A nanobody against the UPF0235 protein IPK28_11850

We begin with a 113-residue nanobody that sits against a helical patch and a neighbouring strand of its target, the UPF0235 protein IPK28_11850 from Devosiaceae. Every structure and binding outcome here is computed rather than measured.

The target: MNLRVTPNAGVDRIDGVERRDDGTEVLRVRVRAVPDRGRANAAVAELLAALLGVPRTAIALTSGETSRLKTVRVQGDSEAIRKRLAPLDPGAGG

The starting binder: EVQLVESGGGVVQPGGSLRLSCVASRIIGRIEYVAWYRQTPGNQRDWLATIVSDDTINYADSVKGRFTVSRDNAKNTVYLQMNSLRPEDTALYYCRDILRGYWGQGTLVTVSS

In silico complex, binder last:
């Protein structure tokens, strides 16, 4: 799943899904952690694990370690995870 | 404005039980992603459990089997039932709306013989 991460924010939250010009979709995420490559990435993993109801070990950064545009892998039941993400993106309405 | 209000904290003997509540005090419609945390002085908040949109619940190993989360959608309330309490469970307990990033003010639980 693709993320756009804003570090050093005033809050840890999920802003929603954004469709980029190239047709890819990203989940917009804000974290309070500074853009130290270890701290912000750890905060994002904690937030996603809590959001999806999975262990933190199920979240792995696969690209964008030092970039605000990141890709993560979520281990688990893909259909269940998609169902848990659905309230974040109404899809049809935005 | 949105507020989360925890309640149910207090003083209890070891082996006792308490039930905490987390209520959203404004119309936010859905507190679908709710997590419980606790914090002791000098430490970061420790994650305890999360209930997600399909009522799936994941627990931290430290509380699994002793703590139970439940939800009453009609009251827009999430509960934390704490059983077999021990002195190390003494902490300030928080609920969190994960989607919106809101935290409650906390409710104090003291387990003391």

Numbering is sequential along each chain, with no antibody scheme. In CDR1, the binder's Y33 lies against target L51, R84 and P87. CDR2 gathers around target R84 and the stretch from A50 to G53, while framework Y37 hydrogen-bonds to target E46. In CDR3, R96 forms salt bridges with target D12 and E46, I98 rests on target A50 and L51, and L99 pairs its backbone with target I14.

Our first candidate is R96N/I98V, and its interaction with the target is predicted to be strongly disfavoured. Asparagine lacks the charge behind R96's salt bridges, and valine offers less surface to target A50 and L51. No reliable binding mode emerges, and we cannot divide the blame between the mutations.

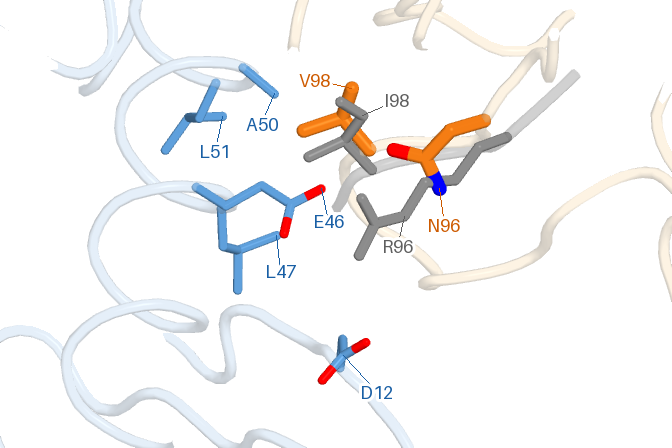
R96N/I98V near target D12, E46, A50 and L51, with old side chains gray, new ones orange and target residues blue. The close-ups each come from a single predicted structure, whose polar contacts are dashed; the text counts only contacts that most of the models share.

Let's talk about S53P. It is predicted to help binding. This CDR2 serine only grazes the target, whereas proline settles against target P87, plausibly a good match of nonpolar rings. The interface shifts too: binder W47 now meets target A50 and G53, and binder T50 hydrogen-bonds to the backbone of target A50. In exchange, D54 loses its salt bridge and T56 its packing with target R84, and R96 lets go of target D12. This becomes the current lead.

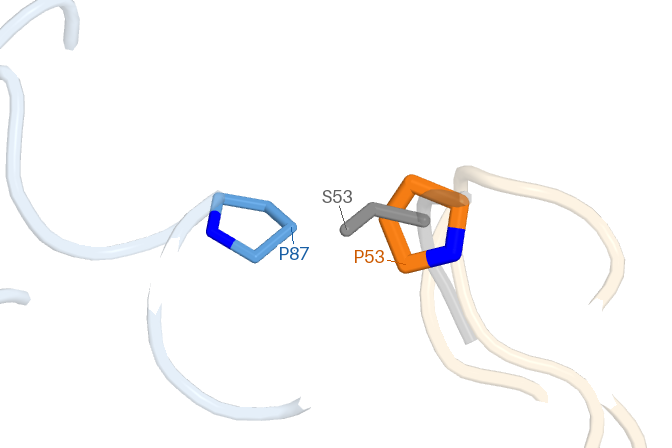
S53P beside target P87, with the old binder laid onto the new pose.

Now I98W against the current lead: much weaker, by prediction. Isoleucine fits against target A50 and L51, but with tryptophan the binder finds no dependable placement. The large ring is probably too bulky here.

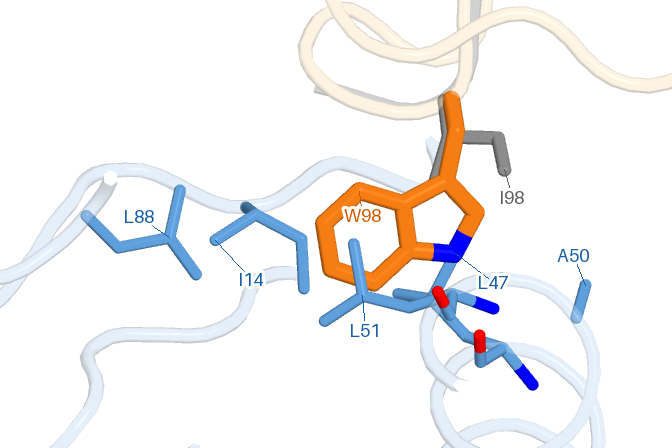
I98W, overlaid on the earlier pose, near target L47, A50 and L51.

For R100M, the predicted effect is very unfavourable. This CDR3 arginine merely brushes target V11 and R13, yet methionine leaves no convincing complex. Such faint contacts don't explain the loss.

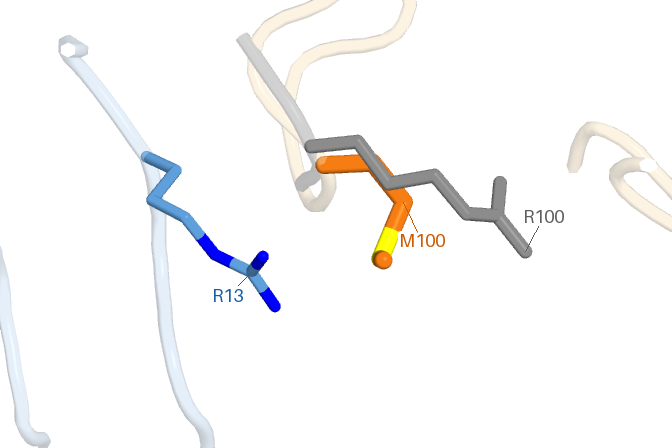
R100M beside target R13.

Under V52I/G101I, binding is expected to be heavily disfavoured. In the lead, V52 just reaches target L51, and G101 skims target V11, D12 and R13. With both enlarged, the docking becomes uncertain, perhaps through crowding or the loss of glycine's backbone freedom.

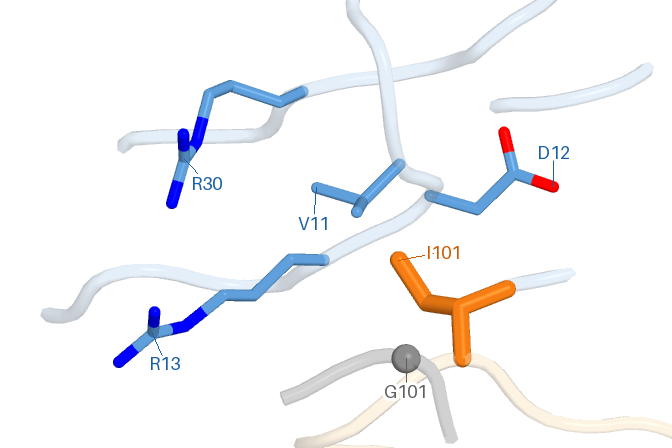
G101I near target V11, D12, R13 and R30.

Let's take L99D. It is predicted to hurt binding badly. Leucine lies against target I14 and L88, while its backbone hydrogen-bonds to target R13 and I14. Aspartate gives no trustworthy arrangement, likely because burying a charge among nonpolar side chains is costly.

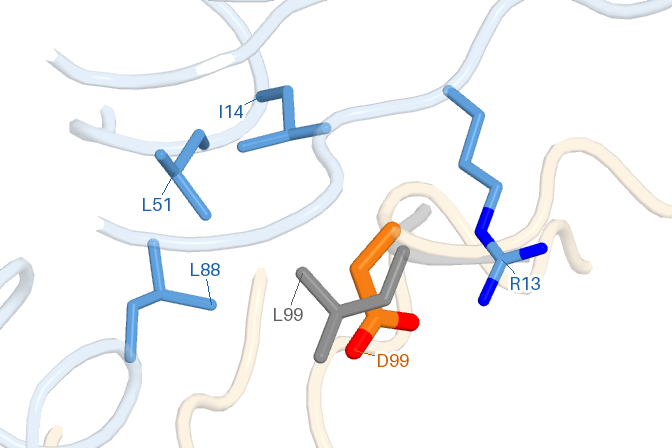
L99D among target R13, I14, L51 and L88.

R100V/G101R versus the current lead: far weaker in the prediction. Light contacts around target V11 to R13 give way to an unresolved complex. An arginine one position along apparently cannot stand in for R100, though losing the glycine may also matter.

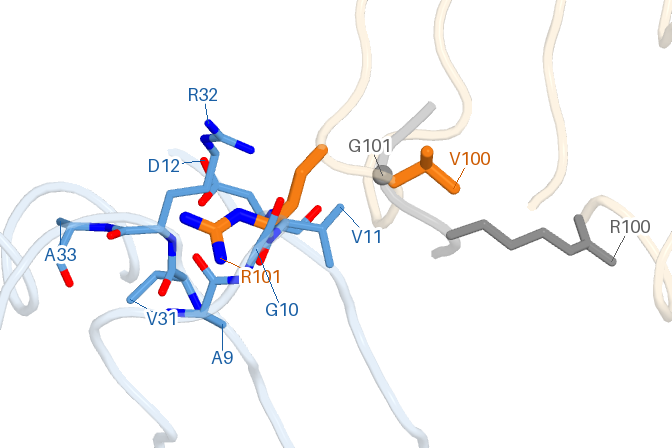
R100V/G101R, overlaid on the earlier pose, near target V11, D12 and R32.

I98R comes out as very unfavourable for modelled binding. The fit against target A50 and L51 is replaced by no clear placement at all. A long, charged side chain presumably suits this nonpolar patch poorly.

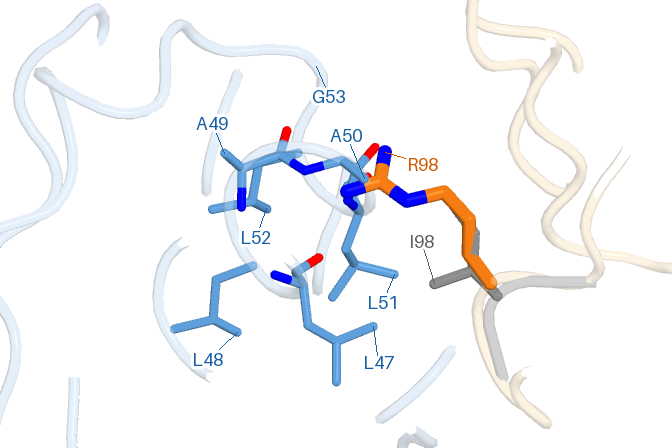
I98R, overlaid on the earlier pose, along target L47 to G53.

With I98E/R100K, interaction is predicted to be sharply disfavoured, and no credible complex forms. Lysine keeps the positive charge near target R13, while glutamate brings a charge to target A50 and L51. I98R makes position 98 a suspect, but either mutation could be responsible.

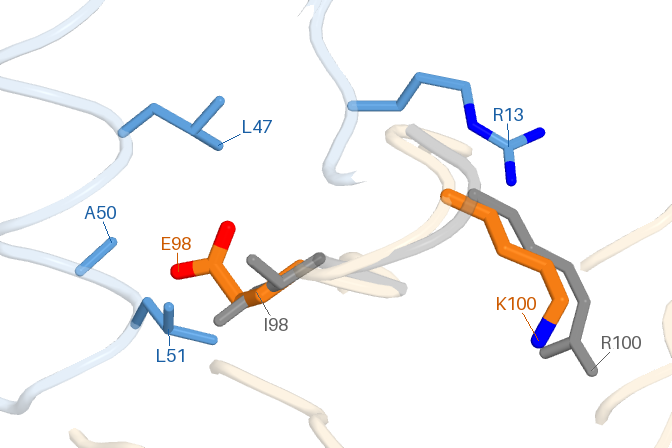
I98E/R100K, overlaid on the earlier pose, near target R13, A50 and L51.

Let's turn to L99V. It is predicted to help binding. Valine keeps both the backbone hydrogen bond and the packing with target I14, while giving up leucine's contacts with target R13 and L88. Beta-branched residues favour an extended backbone, which may steady the pairing with the target's strand. We carry it forward alongside S53P.

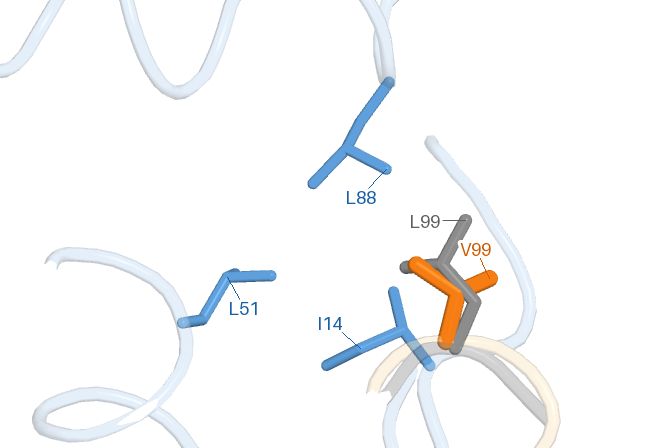
L99V near target I14, L51 and L88.

I31L/I57V against the current lead: stronger, as computed. Neither position, in CDR1 and CDR2 respectively, holds a steady target contact before or after, so contacts don't explain the gain. An effect on loop shape is possible. Both mutations join the lead.

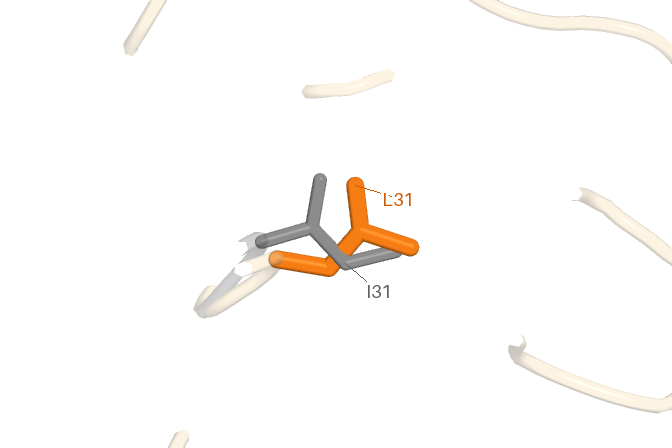
I31L, with no target residue close enough to draw.

N58E has essentially no effect on predicted binding. Like the CDR2 asparagine, glutamate touches target G53, and it adds packing and a salt bridge with target R84. The cost of stripping water from the charges may cancel the benefit. The lead keeps N58.

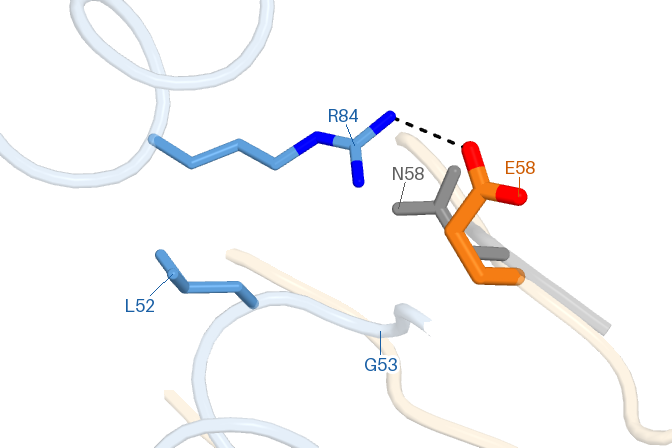
N58E near target L52, G53 and R84.

Under N58Q, interaction is expected to be about the same. Glutamine also keeps target G53 and reaches target R84, this time without a charge. That extra reach seems to buy little, and we leave it behind.

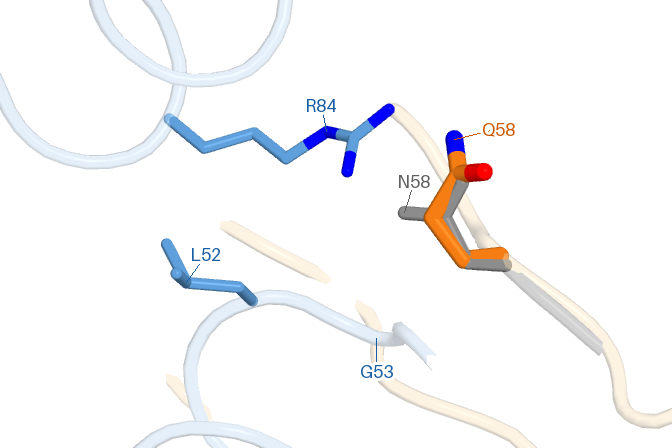
N58Q near target L52, G53 and R84.

Let's consider P53Y/N58Y. It is predicted to hurt binding severely. Compact residues that meet target P87 and G53 both become large aromatics, and the binder has no settled position. Either ring might crowd the interface.

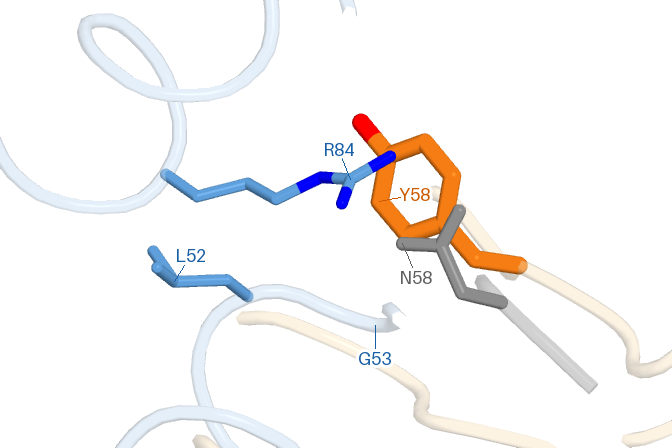
N58Y near target L52, G53 and R84.

D55G versus the current lead: roughly equivalent in predicted binding. Neither residue at this CDR2 position makes lasting contact with the target, which fits the indifference. The lead stays as it is.

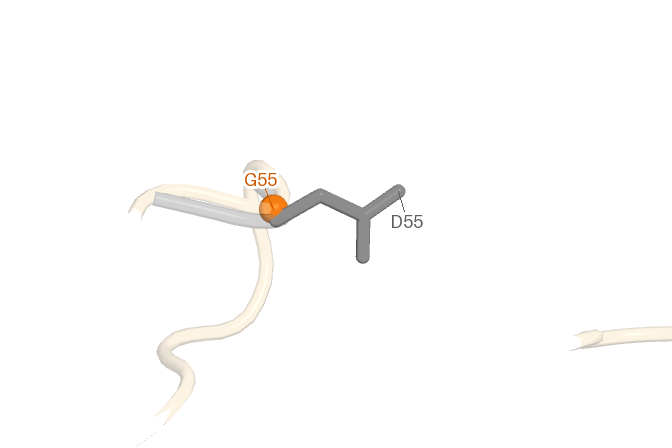
D55G, with no target residue close enough to draw.

For R100S, the computed effect is strongly unfavourable. Serine still grazes target R13, but elsewhere W47 loses its packing with target A50, and V99 its packing with target I14. This suggests that arginine helps seat the binder indirectly.

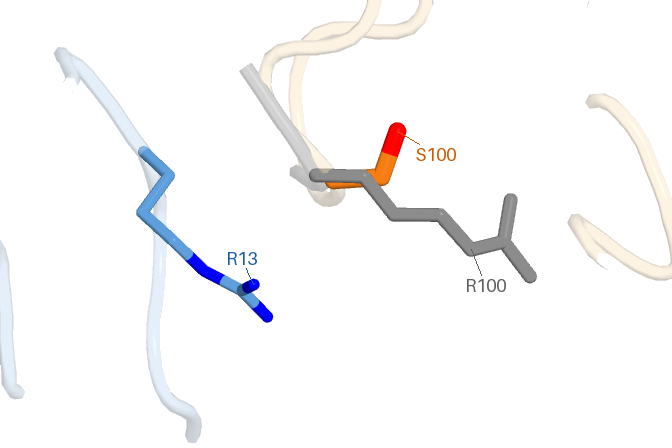
R100S beside target R13.

Under V52L, interaction is predicted to be disfavoured. Valine hardly reaches target L51, while the longer leucine presses against target R84. The added contact may disturb how CDR2 sits, though the contacts alone don't establish that.

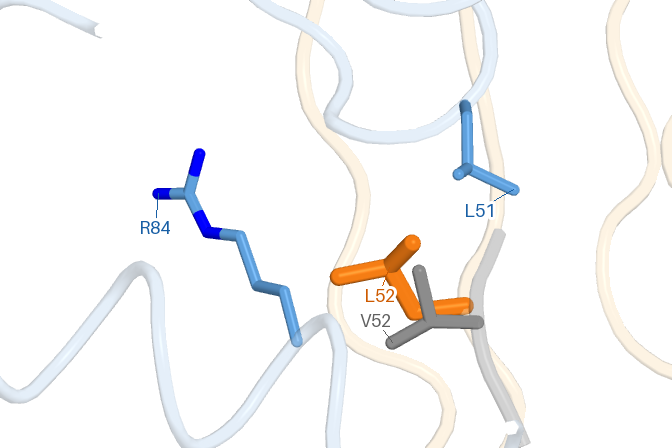
V52L near target L51 and R84.

Let's look at Y33F/I98P. It is predicted to hurt binding. Phenylalanine keeps the ring's contacts with target L51, P87 and L88 but, lacking the hydroxyl, loses the hydrogen bond to the backbone of target R84. Proline holds target L51 but releases target A50, as does W47, and V99 shifts its packing from target I14 to target L88. We cannot say which mutation costs more.

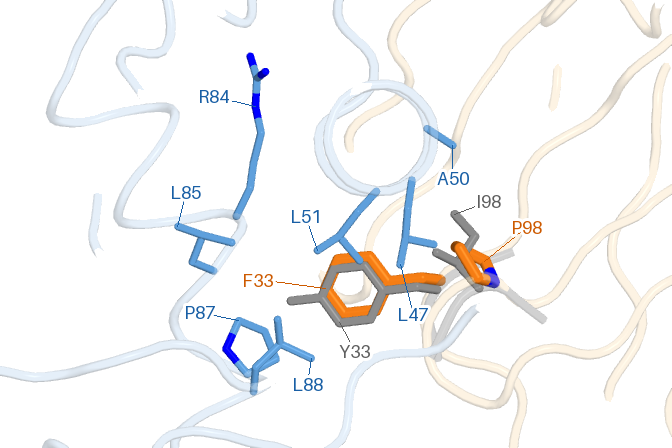
Y33F/I98P among target A50, L51, R84, P87 and L88.

T50I/R100E against the current lead: far weaker, by prediction. Isoleucine trades threonine's hydrogen bond to the backbone of target A50 for packing with target L51. Glutamate gains a salt bridge to target R13, while I98 slips off target A50. The new contacts apparently don't repay the losses, and replacing R100 alone has already proved costly.

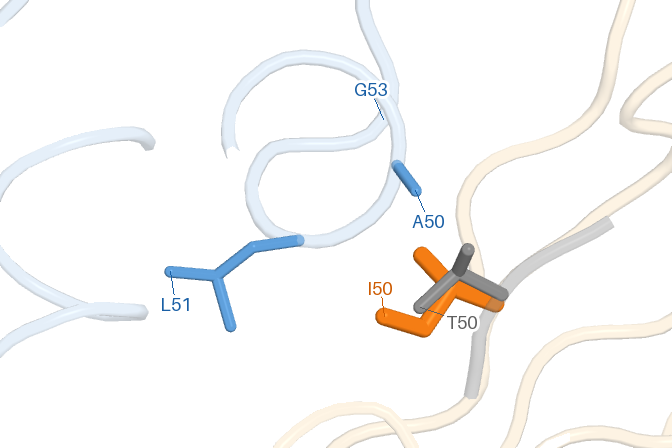
T50I near target A50, L51 and G53.

The best design overall therefore carries I31L/S53P/I57V/L99V. It is predicted to bind far better than the start, although its modelled interface is only moderately certain.

Its sequence: EVQLVESGGGVVQPGGSLRLSCVASRIIGRLEYVAWYRQTPGNQRDWLATIVPDDTVNYADSVKGRFTVSRDNAKNTVYLQMNSLRPEDTALYYCRDIVRGYWGQGTLVTVSS

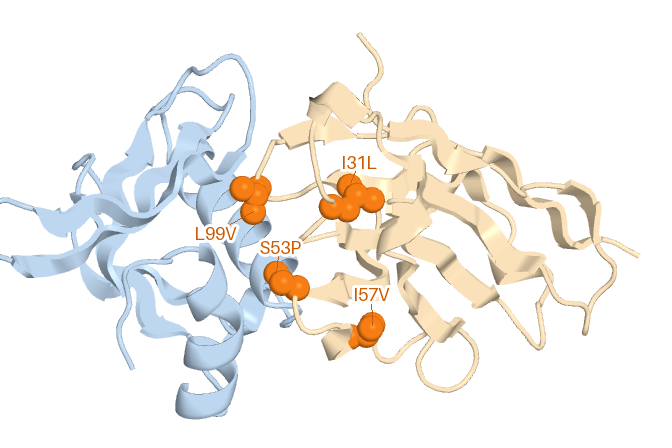
The final complex, with the target pale blue, the binder pale orange and the I31L/S53P/I57V/L99V side chains as orange spheres.

So what does this target want? The predictions favour modestly sized nonpolar side chains on its nonpolar surface: the binder's I98 on target A50 and L51, P53 on target P87, and V99 on target I14, backbone paired to backbone. The binder's aromatics complete the cover, with Y33 across target L51, P87 and L88, and W47 over target A50 and G53. Polar groups anchor the edges: Y37 and R96 engage target E46, while the hydroxyl-bearing Y33 and T50 bond to the target's backbone. The predictions also favour keeping R100 despite its faint contacts, keeping valine at binder position 52, and taking L31 and V57 as a pair.

They argue against charge at binder positions 98 and 99, a bulky ring at 98, and a longer side chain at 52. Position 55 tolerates glycine, and 58 glutamate or glutamine, without gain. On this target, an extra contact, even a salt bridge, is no guarantee of better predicted binding.